# A nanobody against a SnoaL-like protein

A phenylalanine projects from a helix into a cluster of aromatic side chains, forming the landmark of this site on a SnoaL-like domain-containing protein from Streptosporangiales. All structures and binding outcomes here are computed rather than measured.

Target: MKEHMMSREVAKEPRDLSRLFFERVNAGDVGGVVELFEPDAVSRFPDGTLAVGHDQLRAAFEELVASGVEFSAVDDRPSLVNGDLAMTSRHLPIGDVPVEVARRQADGSWRWVLDWANVLTS

Starting nanobody: QVQLQESGGGLVQPGGSLRLSCAASGSFVSSMVVGWYRQAPGKQREQVATISSGGGTIYADSVKGRFTISRDNAKNTVYLQMNSLKPEDTAVYYCNAVLYLLSIVSPSSWGQGTQVTVSS

The two are predicted to dock like this:
């Protein structure tokens, strides 16, 4: 069966990544979630486990979607941008400090390359 | 959706101890922030203790040194060990879970509560 390939919005600015992640996770669109990351991106989840590259990220986000967790808010913060790199951080109520790094792609869109759920603890 | 079930409440004399359990069902629970809250009659619900997925903890001043929050990710369970209980600890205790992930946050998931009564 020929499936019409969904045309997905790309992140035109670093802050679009947060909104697109929110929308795609809630829609159960794991493929679209994974596309927000570079193929070799590294994510350290809040429990300390690592996902390295698209295959591991896909497995983690399949588990997230299957859990049925539904997100209700986006905590969108301005990025610190230098050239093709953007870094975003926030301070969570429990005291954790997540950091994300995004990179500008050849087509001008942005993707995450590093995600560290809490840089204050390993 | 994450489902939470509290247990371990009851009637205890001042100075006694209880251990509350919050059993969570669902995936990704090990990455969630889990907390205990309590609500006494006529009072607003207040934070008692919270534990991050990495084990960091925050306690209300009124329970610090007496209560200990811990988690067992293999069992998807968070515990509240309550020692040196006082009449002012009397309340319904609620378990709460929230997931913070890449700039997005889940709504709070709440258990139904377990009654703790401290009286002679």
């Amino acid at each position: 069966m020929k499936e019409h390939m969904m045309s997905r919005e790309v992140a035109k600015e670093p802050r679009d990544l947060s909104r697109l992640f929110f929308e795609r996770v809630n829609a159960g669109d794991v493929g679209g979630v994974v596309e927000l990351f570079e193929p070799d991106a590294v994510s350290r989840f809040p429990d300390g486990t690592l996902a390295v590259g698209h295959d591991q990220l896909r497995a983690a986000f399949e588990e997230l979607v299957a859990s049925g967790v539904e997100f209700s808010a986006v905590d969108d913060r301005p990025s610190l941008v230098n050239g093709d790199l953007a870094m975003t951080s926030r301070h969570l109520p429990i005291g954790d400090v997540p950091v994300e790094v995004a990179r500008r792609q050849a087509d001008g869109s942005w993707r995450w390359v590093l995600d560290w759920a809490n840089v204050l603890t390993s | 959706q994450v489902q939470l079930q509290e247990s371990g409440g009851g009637l205890v004399q001042p100075g006694g101890s209880l251990r509350l359990s919050c059993a969570a069902s669902g995936s990704f629970v090990s990455s969630m922030v889990v907390g205990w809250y309590r609500q006494a009659p006529g009072k607003q619900r207040e934070q008692v203790a919270t534990i991050s997925s990495g084990g960091g903890t925050i306690y209300a001043d009124s329970v610090k040194g007496r209560f200990t929050i811990s988690r067992d990710n293999a069992k998807n369970t968070v515990y509240l060990q309550m020692n040196s209980l006082k009449p002012e600890d009397t309340a319904v205790y609620y378990c709460n879970a929230v997931l913070y992930l890449l700039s997005i946050v889940s709504p709070s998931s709440w258990g139904q509560g377990t009654q703790v009564t401290v009286s002679s």

Numbering runs sequentially along each chain, without an antibody scheme. Each step edits the baseline, the best nanobody so far. Residues belong to the binder unless marked as the target's.

## Contacts across the loops

Q: What does Ser27Thr do in CDR1?

A: It gives a much poorer predicted binder. Ser27 rests against target Glu63 and Ser67, whereas the variant cannot be placed reliably. The added methyl group may crowd this contact or disturb the loop.

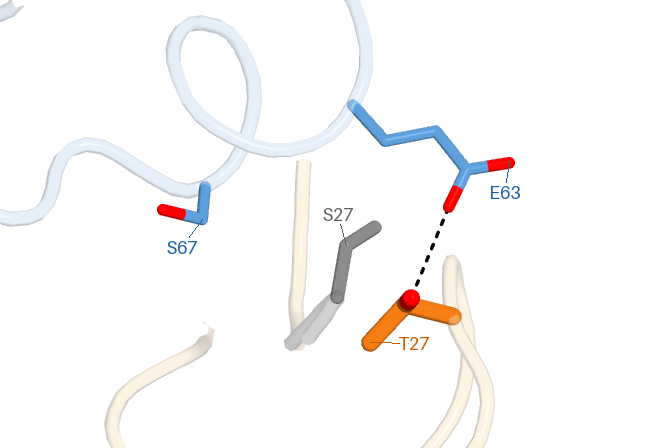
Ser27Thr beside target Glu63 and Ser67, with the old side chain gray, the new one orange and target residues blue. Here and below, any dashes link polar atoms that lie close in one sampled model; the text counts only contacts that most of the models share.

Q: How do Ser103Val and Ser106Arg fare in CDR3?

A: The result is a much poorer predicted binder, with no dependable pose. Ser103 had hydrogen-bonded to target Ser18 and Asp75, and Ser106 lay against target Phe71. Either larger replacement could be responsible.

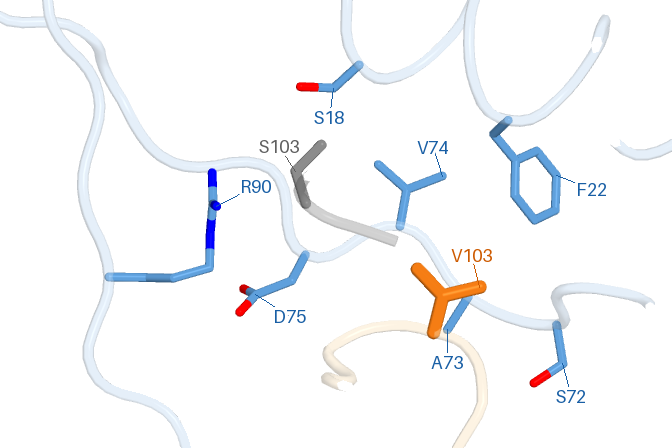
Ser103Val laid onto the baseline pose, near target Ser18 and Asp75.

Q: What follows from Ser53Asp in CDR2 with Tyr100Asn and Leu102Phe in CDR3?

A: This too is a much poorer predicted binder, and its placement is uncertain. In the baseline, Ser53 meets target Pro46 and Asp47, Tyr100 covers target Leu92 and Pro93, and Leu102 nestles among target Phe21, Phe37 and Trp112. Charge and size change together, so the causes cannot be separated.

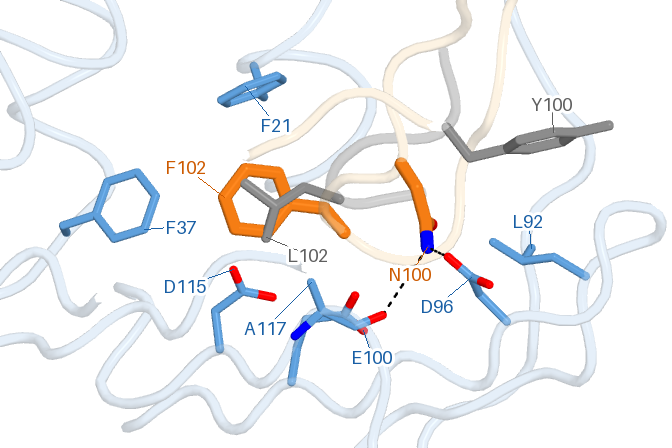
Leu102Phe and Tyr100Asn with target Phe21, Phe37 and Leu92.

Q: What about Ser27Ala?

A: Alanine also makes a much poorer predicted binder, without a reliable pose. Since both larger and smaller residues fail beside target Glu63 and Ser67, crowding alone is insufficient. Serine's small size and hydroxyl may both matter.

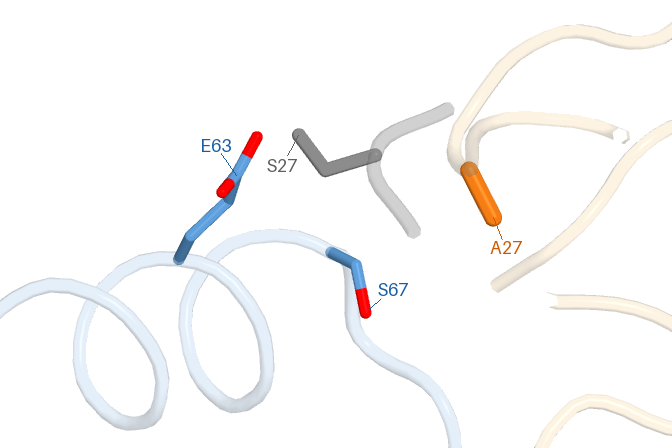
Ser27Ala laid onto the baseline pose, beside target Glu63 and Ser67.

Q: What does Ser53Asp do alone?

A: It suffices to make a much poorer predicted binder, with no settled placement. Serine hydrogen-bonds to the backbone of target Pro46. Aspartate's side chain cannot donate that bond and probably repels target Asp47.

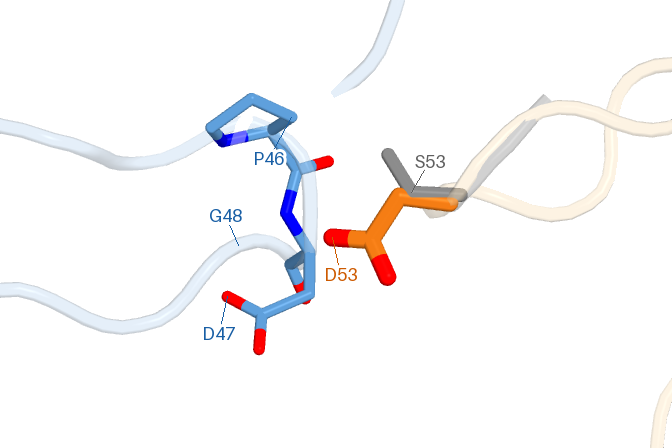
Ser53Asp laid onto the baseline pose, beside target Pro46 and Asp47.

Q: How does Gly56Arg fare in CDR2?

A: The variant is a better predicted binder and becomes the baseline. Glycine only grazed target Ile94; arginine lies along target Ile94 and Gly95 and forms a salt bridge with target Asp96. Its reach and positive charge plausibly explain the gain. Elsewhere, Leu102 gains a backbone hydrogen bond to target Arg90.

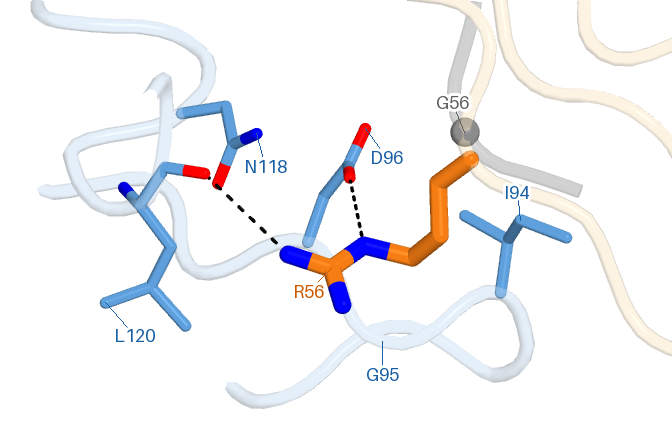
Gly56Arg with target Ile94, Gly95 and Asp96.

## The aromatic cluster and its borders

Q: What happens with Arg56Leu plus the CDR3 edits Leu101Val and Ile104Met?

A: Together they yield a poorer predicted binder. Leu56 touches target Gly95 but loses the salt bridge, a plausible cost. Val101 keeps target Phe21 while trading target Phe45 and Phe71 for Leu64, and Met104 retains isoleucine's partners. No single edit can be blamed.

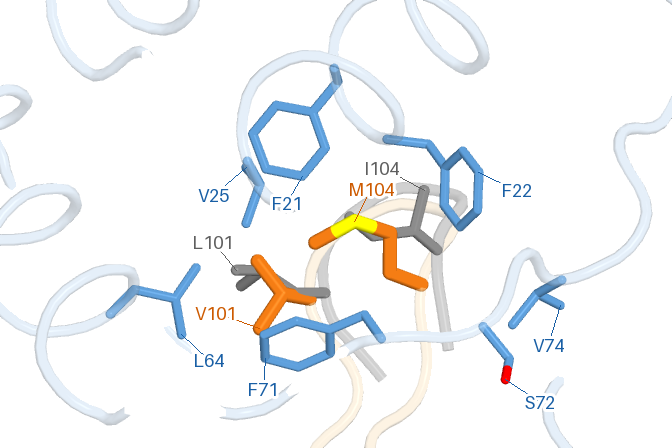
Ile104Met and Leu101Val among target Phe21, Phe22, Leu64 and Phe71.

Q: And Leu101Met, Val105Phe and Ser106Lys, all in CDR3?

A: A poorer predicted binder results. Met101 leaves target Phe21 and Phe71 for Pro46 and Phe61. Phe105 enters the aromatic cluster, giving up backbone hydrogen bonds to target Ser72 and Ala73, while Lys106 only brushes target Phe71. The loop appears to rearrange at a net cost.

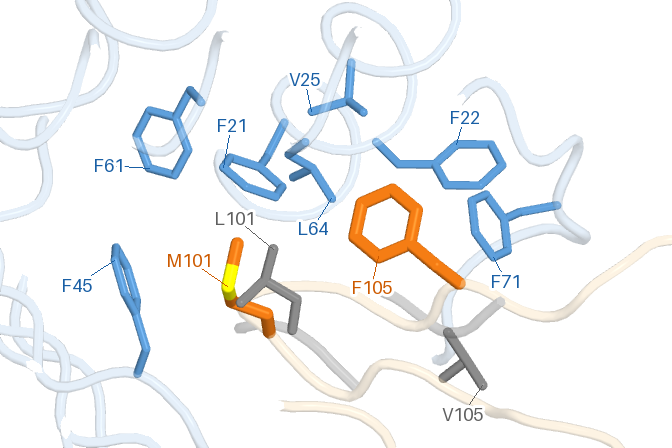
Leu101Met and Val105Phe among target Phe21, Phe45, Phe61 and Phe71.

Q: What comes of pairing Ser53Ala with Ser103Gly?

A: This is a better predicted binder, and both edits are carried forward. Ala53 loses serine's hydrogen bond but stays against target Pro46 and Asp47. Gly103 shifts its backbone bond from target Asp75 to Val74, and target Ser18 now bonds to the backbone of Leu102. Glycine's flexibility may help CDR3 settle, though neither edit is tested alone.

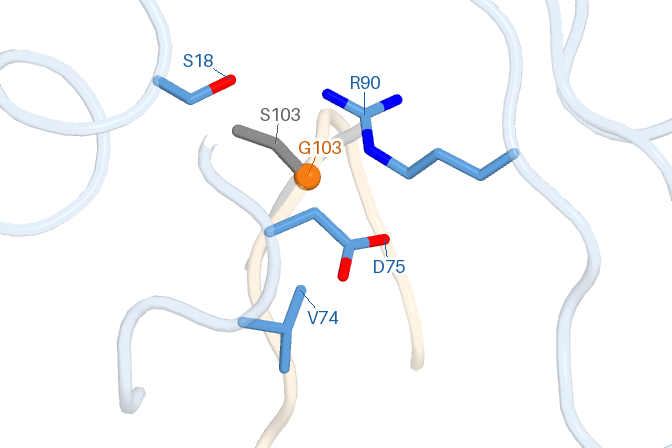
Ser103Gly with target Ser18, Val74 and Asp75.

## The rim of the site

Q: How does Ser31Tyr in CDR1 combine with Leu99Val and Tyr100His in CDR3?

A: The combination is a poorer predicted binder. Tyr31 reaches target Phe45 but loses the hydrogen bond to target Asp47's backbone. Val99 still meets target Phe71, and His100 target Leu92 and Pro93. The lost bond or the smaller CDR3 side chains could account for the decline.

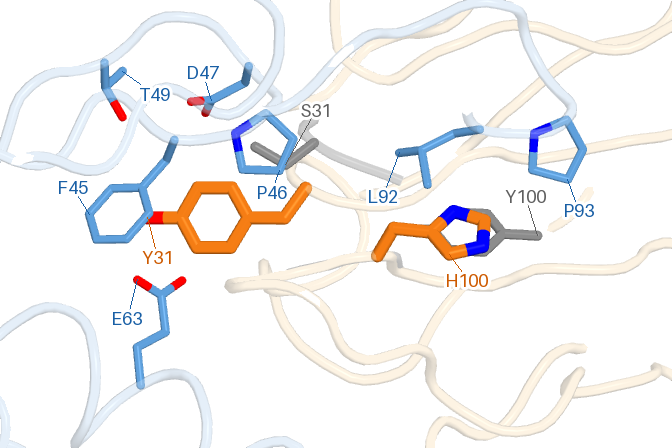
Ser31Tyr and Tyr100His with target Phe45, Asp47, Leu92 and Pro93.

Q: What is the effect of Val105Glu in CDR3?

A: Predicted binding is about the same, and the baseline stays. Valine touched target Val74 and made a backbone bond with target Ser72; glutamate merely skims target Phe71. A new bond from Gly103 to target Arg90 may compensate.

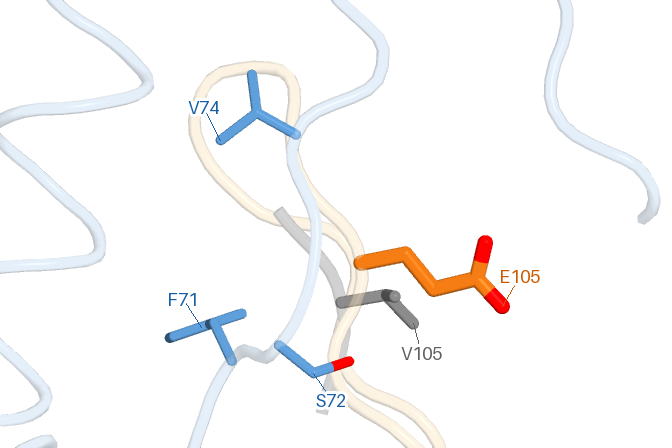
Val105Glu near target Phe71, Ser72 and Val74.

Q: What does Ser30Asn do in CDR1?

A: It makes a poorer predicted binder. Serine sits against target Asp47 and hydrogen-bonds to it, while asparagine hardly makes contact. The short hydroxyl side chain seems to suit this spacing better than an amide.

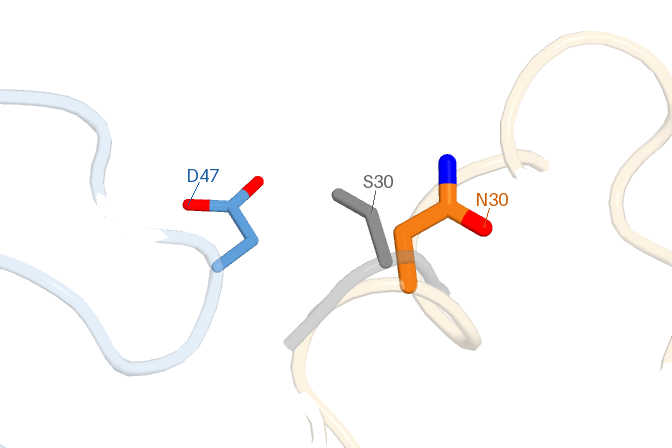
Ser30Asn beside target Asp47.

Q: And Ser31Asn, next door?

A: This is a comparable predicted binder and is not kept. Asparagine preserves the contact with target Pro46 and the bond to target Asp47's backbone, which tyrosine lost. That may explain the tolerance.

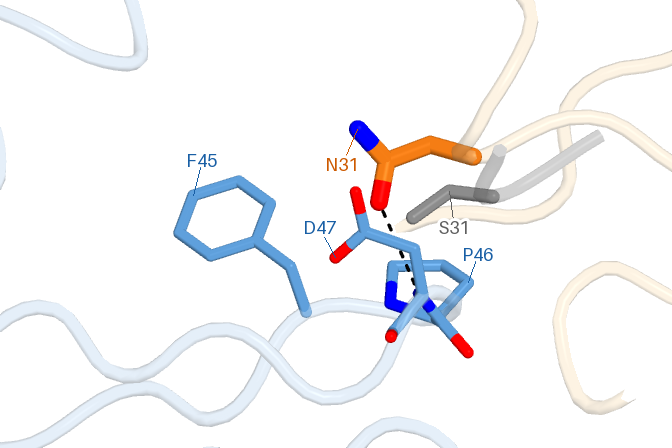
Ser31Asn beside target Phe45, Pro46 and Asp47.

## Hydrophobic contacts and the neighbouring strand

Q: What do Phe28Tyr in CDR1 and Leu102Ile in CDR3 change?

A: Predicted binding barely moves, so the baseline stands. Tyr28 retains target Phe45, Glu63 and Leu64 and hydrogen-bonds to target Ala60's backbone. Ile102 occupies the same pocket but loses target Phe61 and the bond to target Ser18. The edits may be individually neutral or may offset each other.

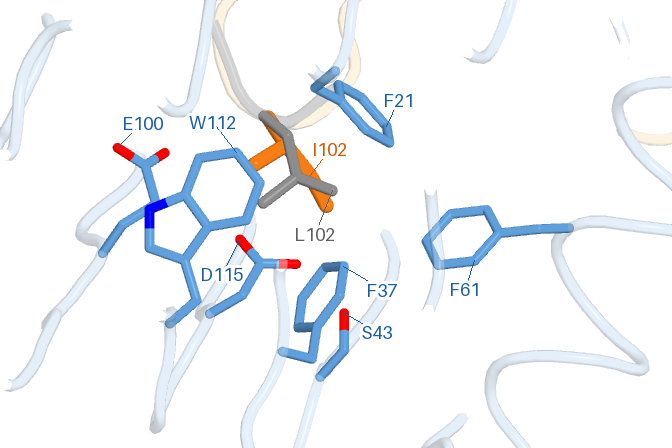
Leu102Ile among target Phe21, Phe37, Phe61 and Trp112.

Q: How do Ala53Val and Ile104Leu fare?

A: They produce a much poorer predicted binder. Val53 still meets target Pro46 and Asp47, and Leu104 keeps target Phe21, Phe22 and Phe71 while adding Val74. Ser30 loses its packing against target Asp47, but the contacts do not explain so large a drop.

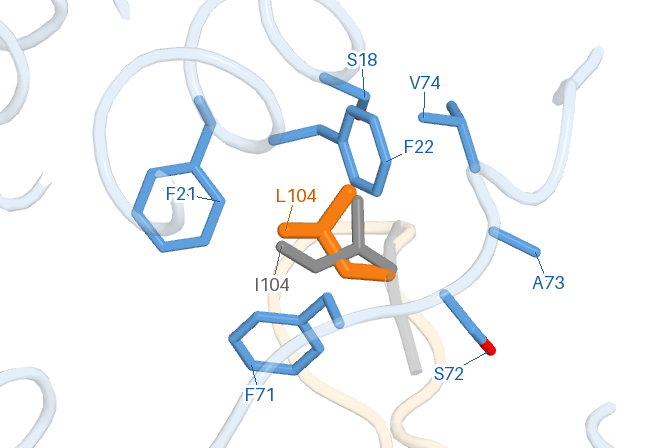
Ile104Leu among target Phe21, Phe22, Phe71 and Val74.

Q: What follows from Phe28Ile with the CDR3 edits Val105Thr and Pro107Lys?

A: A better predicted binder emerges, and all three edits join the baseline. Ile28 leaves target Phe45, keeps target Leu64 and gains target Ser67 and Val69. Thr105 makes backbone bonds to target Ala73 as well as Ser72. Where proline only rested against target Glu70, Lys107 adds a salt bridge and a backbone hydrogen bond. Lysine offers a charge and a backbone NH that proline lacks, although its share of the gain is unknown.

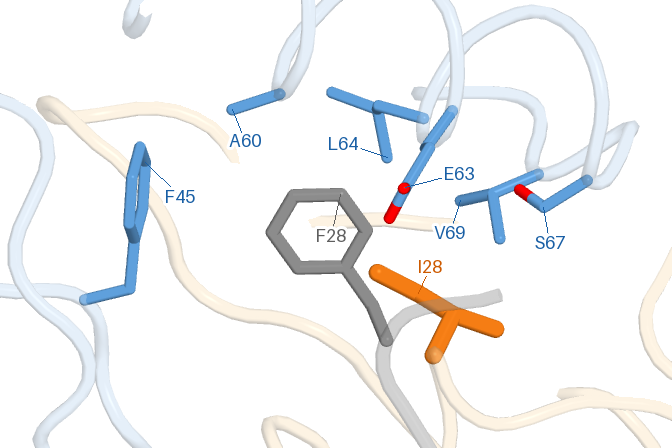
Phe28Ile with target Phe45, Leu64, Ser67 and Val69.

Q: What does Gly103Pro do in CDR3?

A: Proline gives a much poorer predicted binder that cannot be docked with confidence. In this baseline, Gly103 makes a backbone hydrogen bond with target Asp75. Proline's rigid ring and missing NH probably disrupt that arrangement.

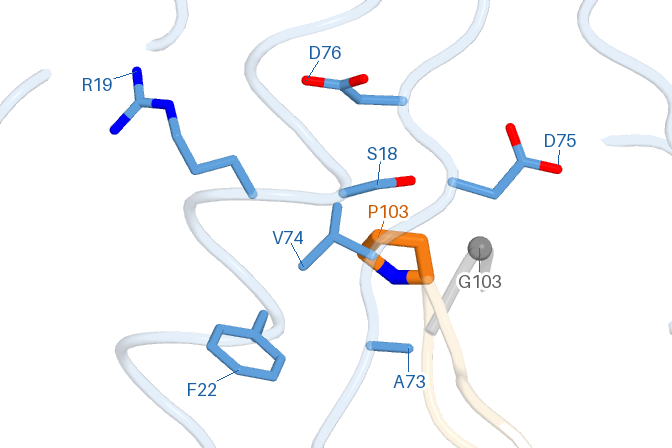
Gly103Pro laid onto the baseline pose, near target Ser18, Val74 and Asp75.

## The whole interface

The best design carries Phe28Ile, Ser53Ala, Gly56Arg, Ser103Gly, Val105Thr and Pro107Lys. It is a much better predicted binder than the start, with a confidently modelled interface.

Final nanobody: QVQLQESGGGLVQPGGSLRLSCAASGSIVSSMVVGWYRQAPGKQREQVATISAGGRTIYADSVKGRFTISRDNAKNTVYLQMNSLKPEDTAVYYCNAVLYLLGITSKSSWGQGTQVTVSS

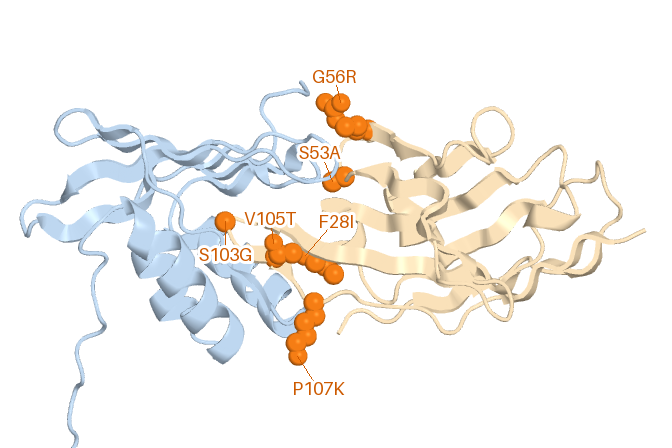
The final complex, with the target pale blue, the binder pale orange and side chains that differ from the start as orange spheres.

The predictions favor a hydrophobic CDR3 core, with Leu101, Leu102 and Ile104 around target Phe21, Leu99 on target Phe71, and Tyr100 over target Leu92 and Pro93. At the edges they favor positive charges facing acids: Arg56 at target Asp96 and, less certainly, Lys107 at target Glu70. They also favor serine at 27 and 30, a small hydrogen-bonding residue at 31, and very small residues at 53 and 103. Positions 28 and 105 accept more variety.

The predictions argue against aspartate at 53, proline at 103, threonine or alanine at 27, and asparagine at 30. Valine at 53 or 103 and added bulk in the CDR3 core are also suspect, though only from combined edits.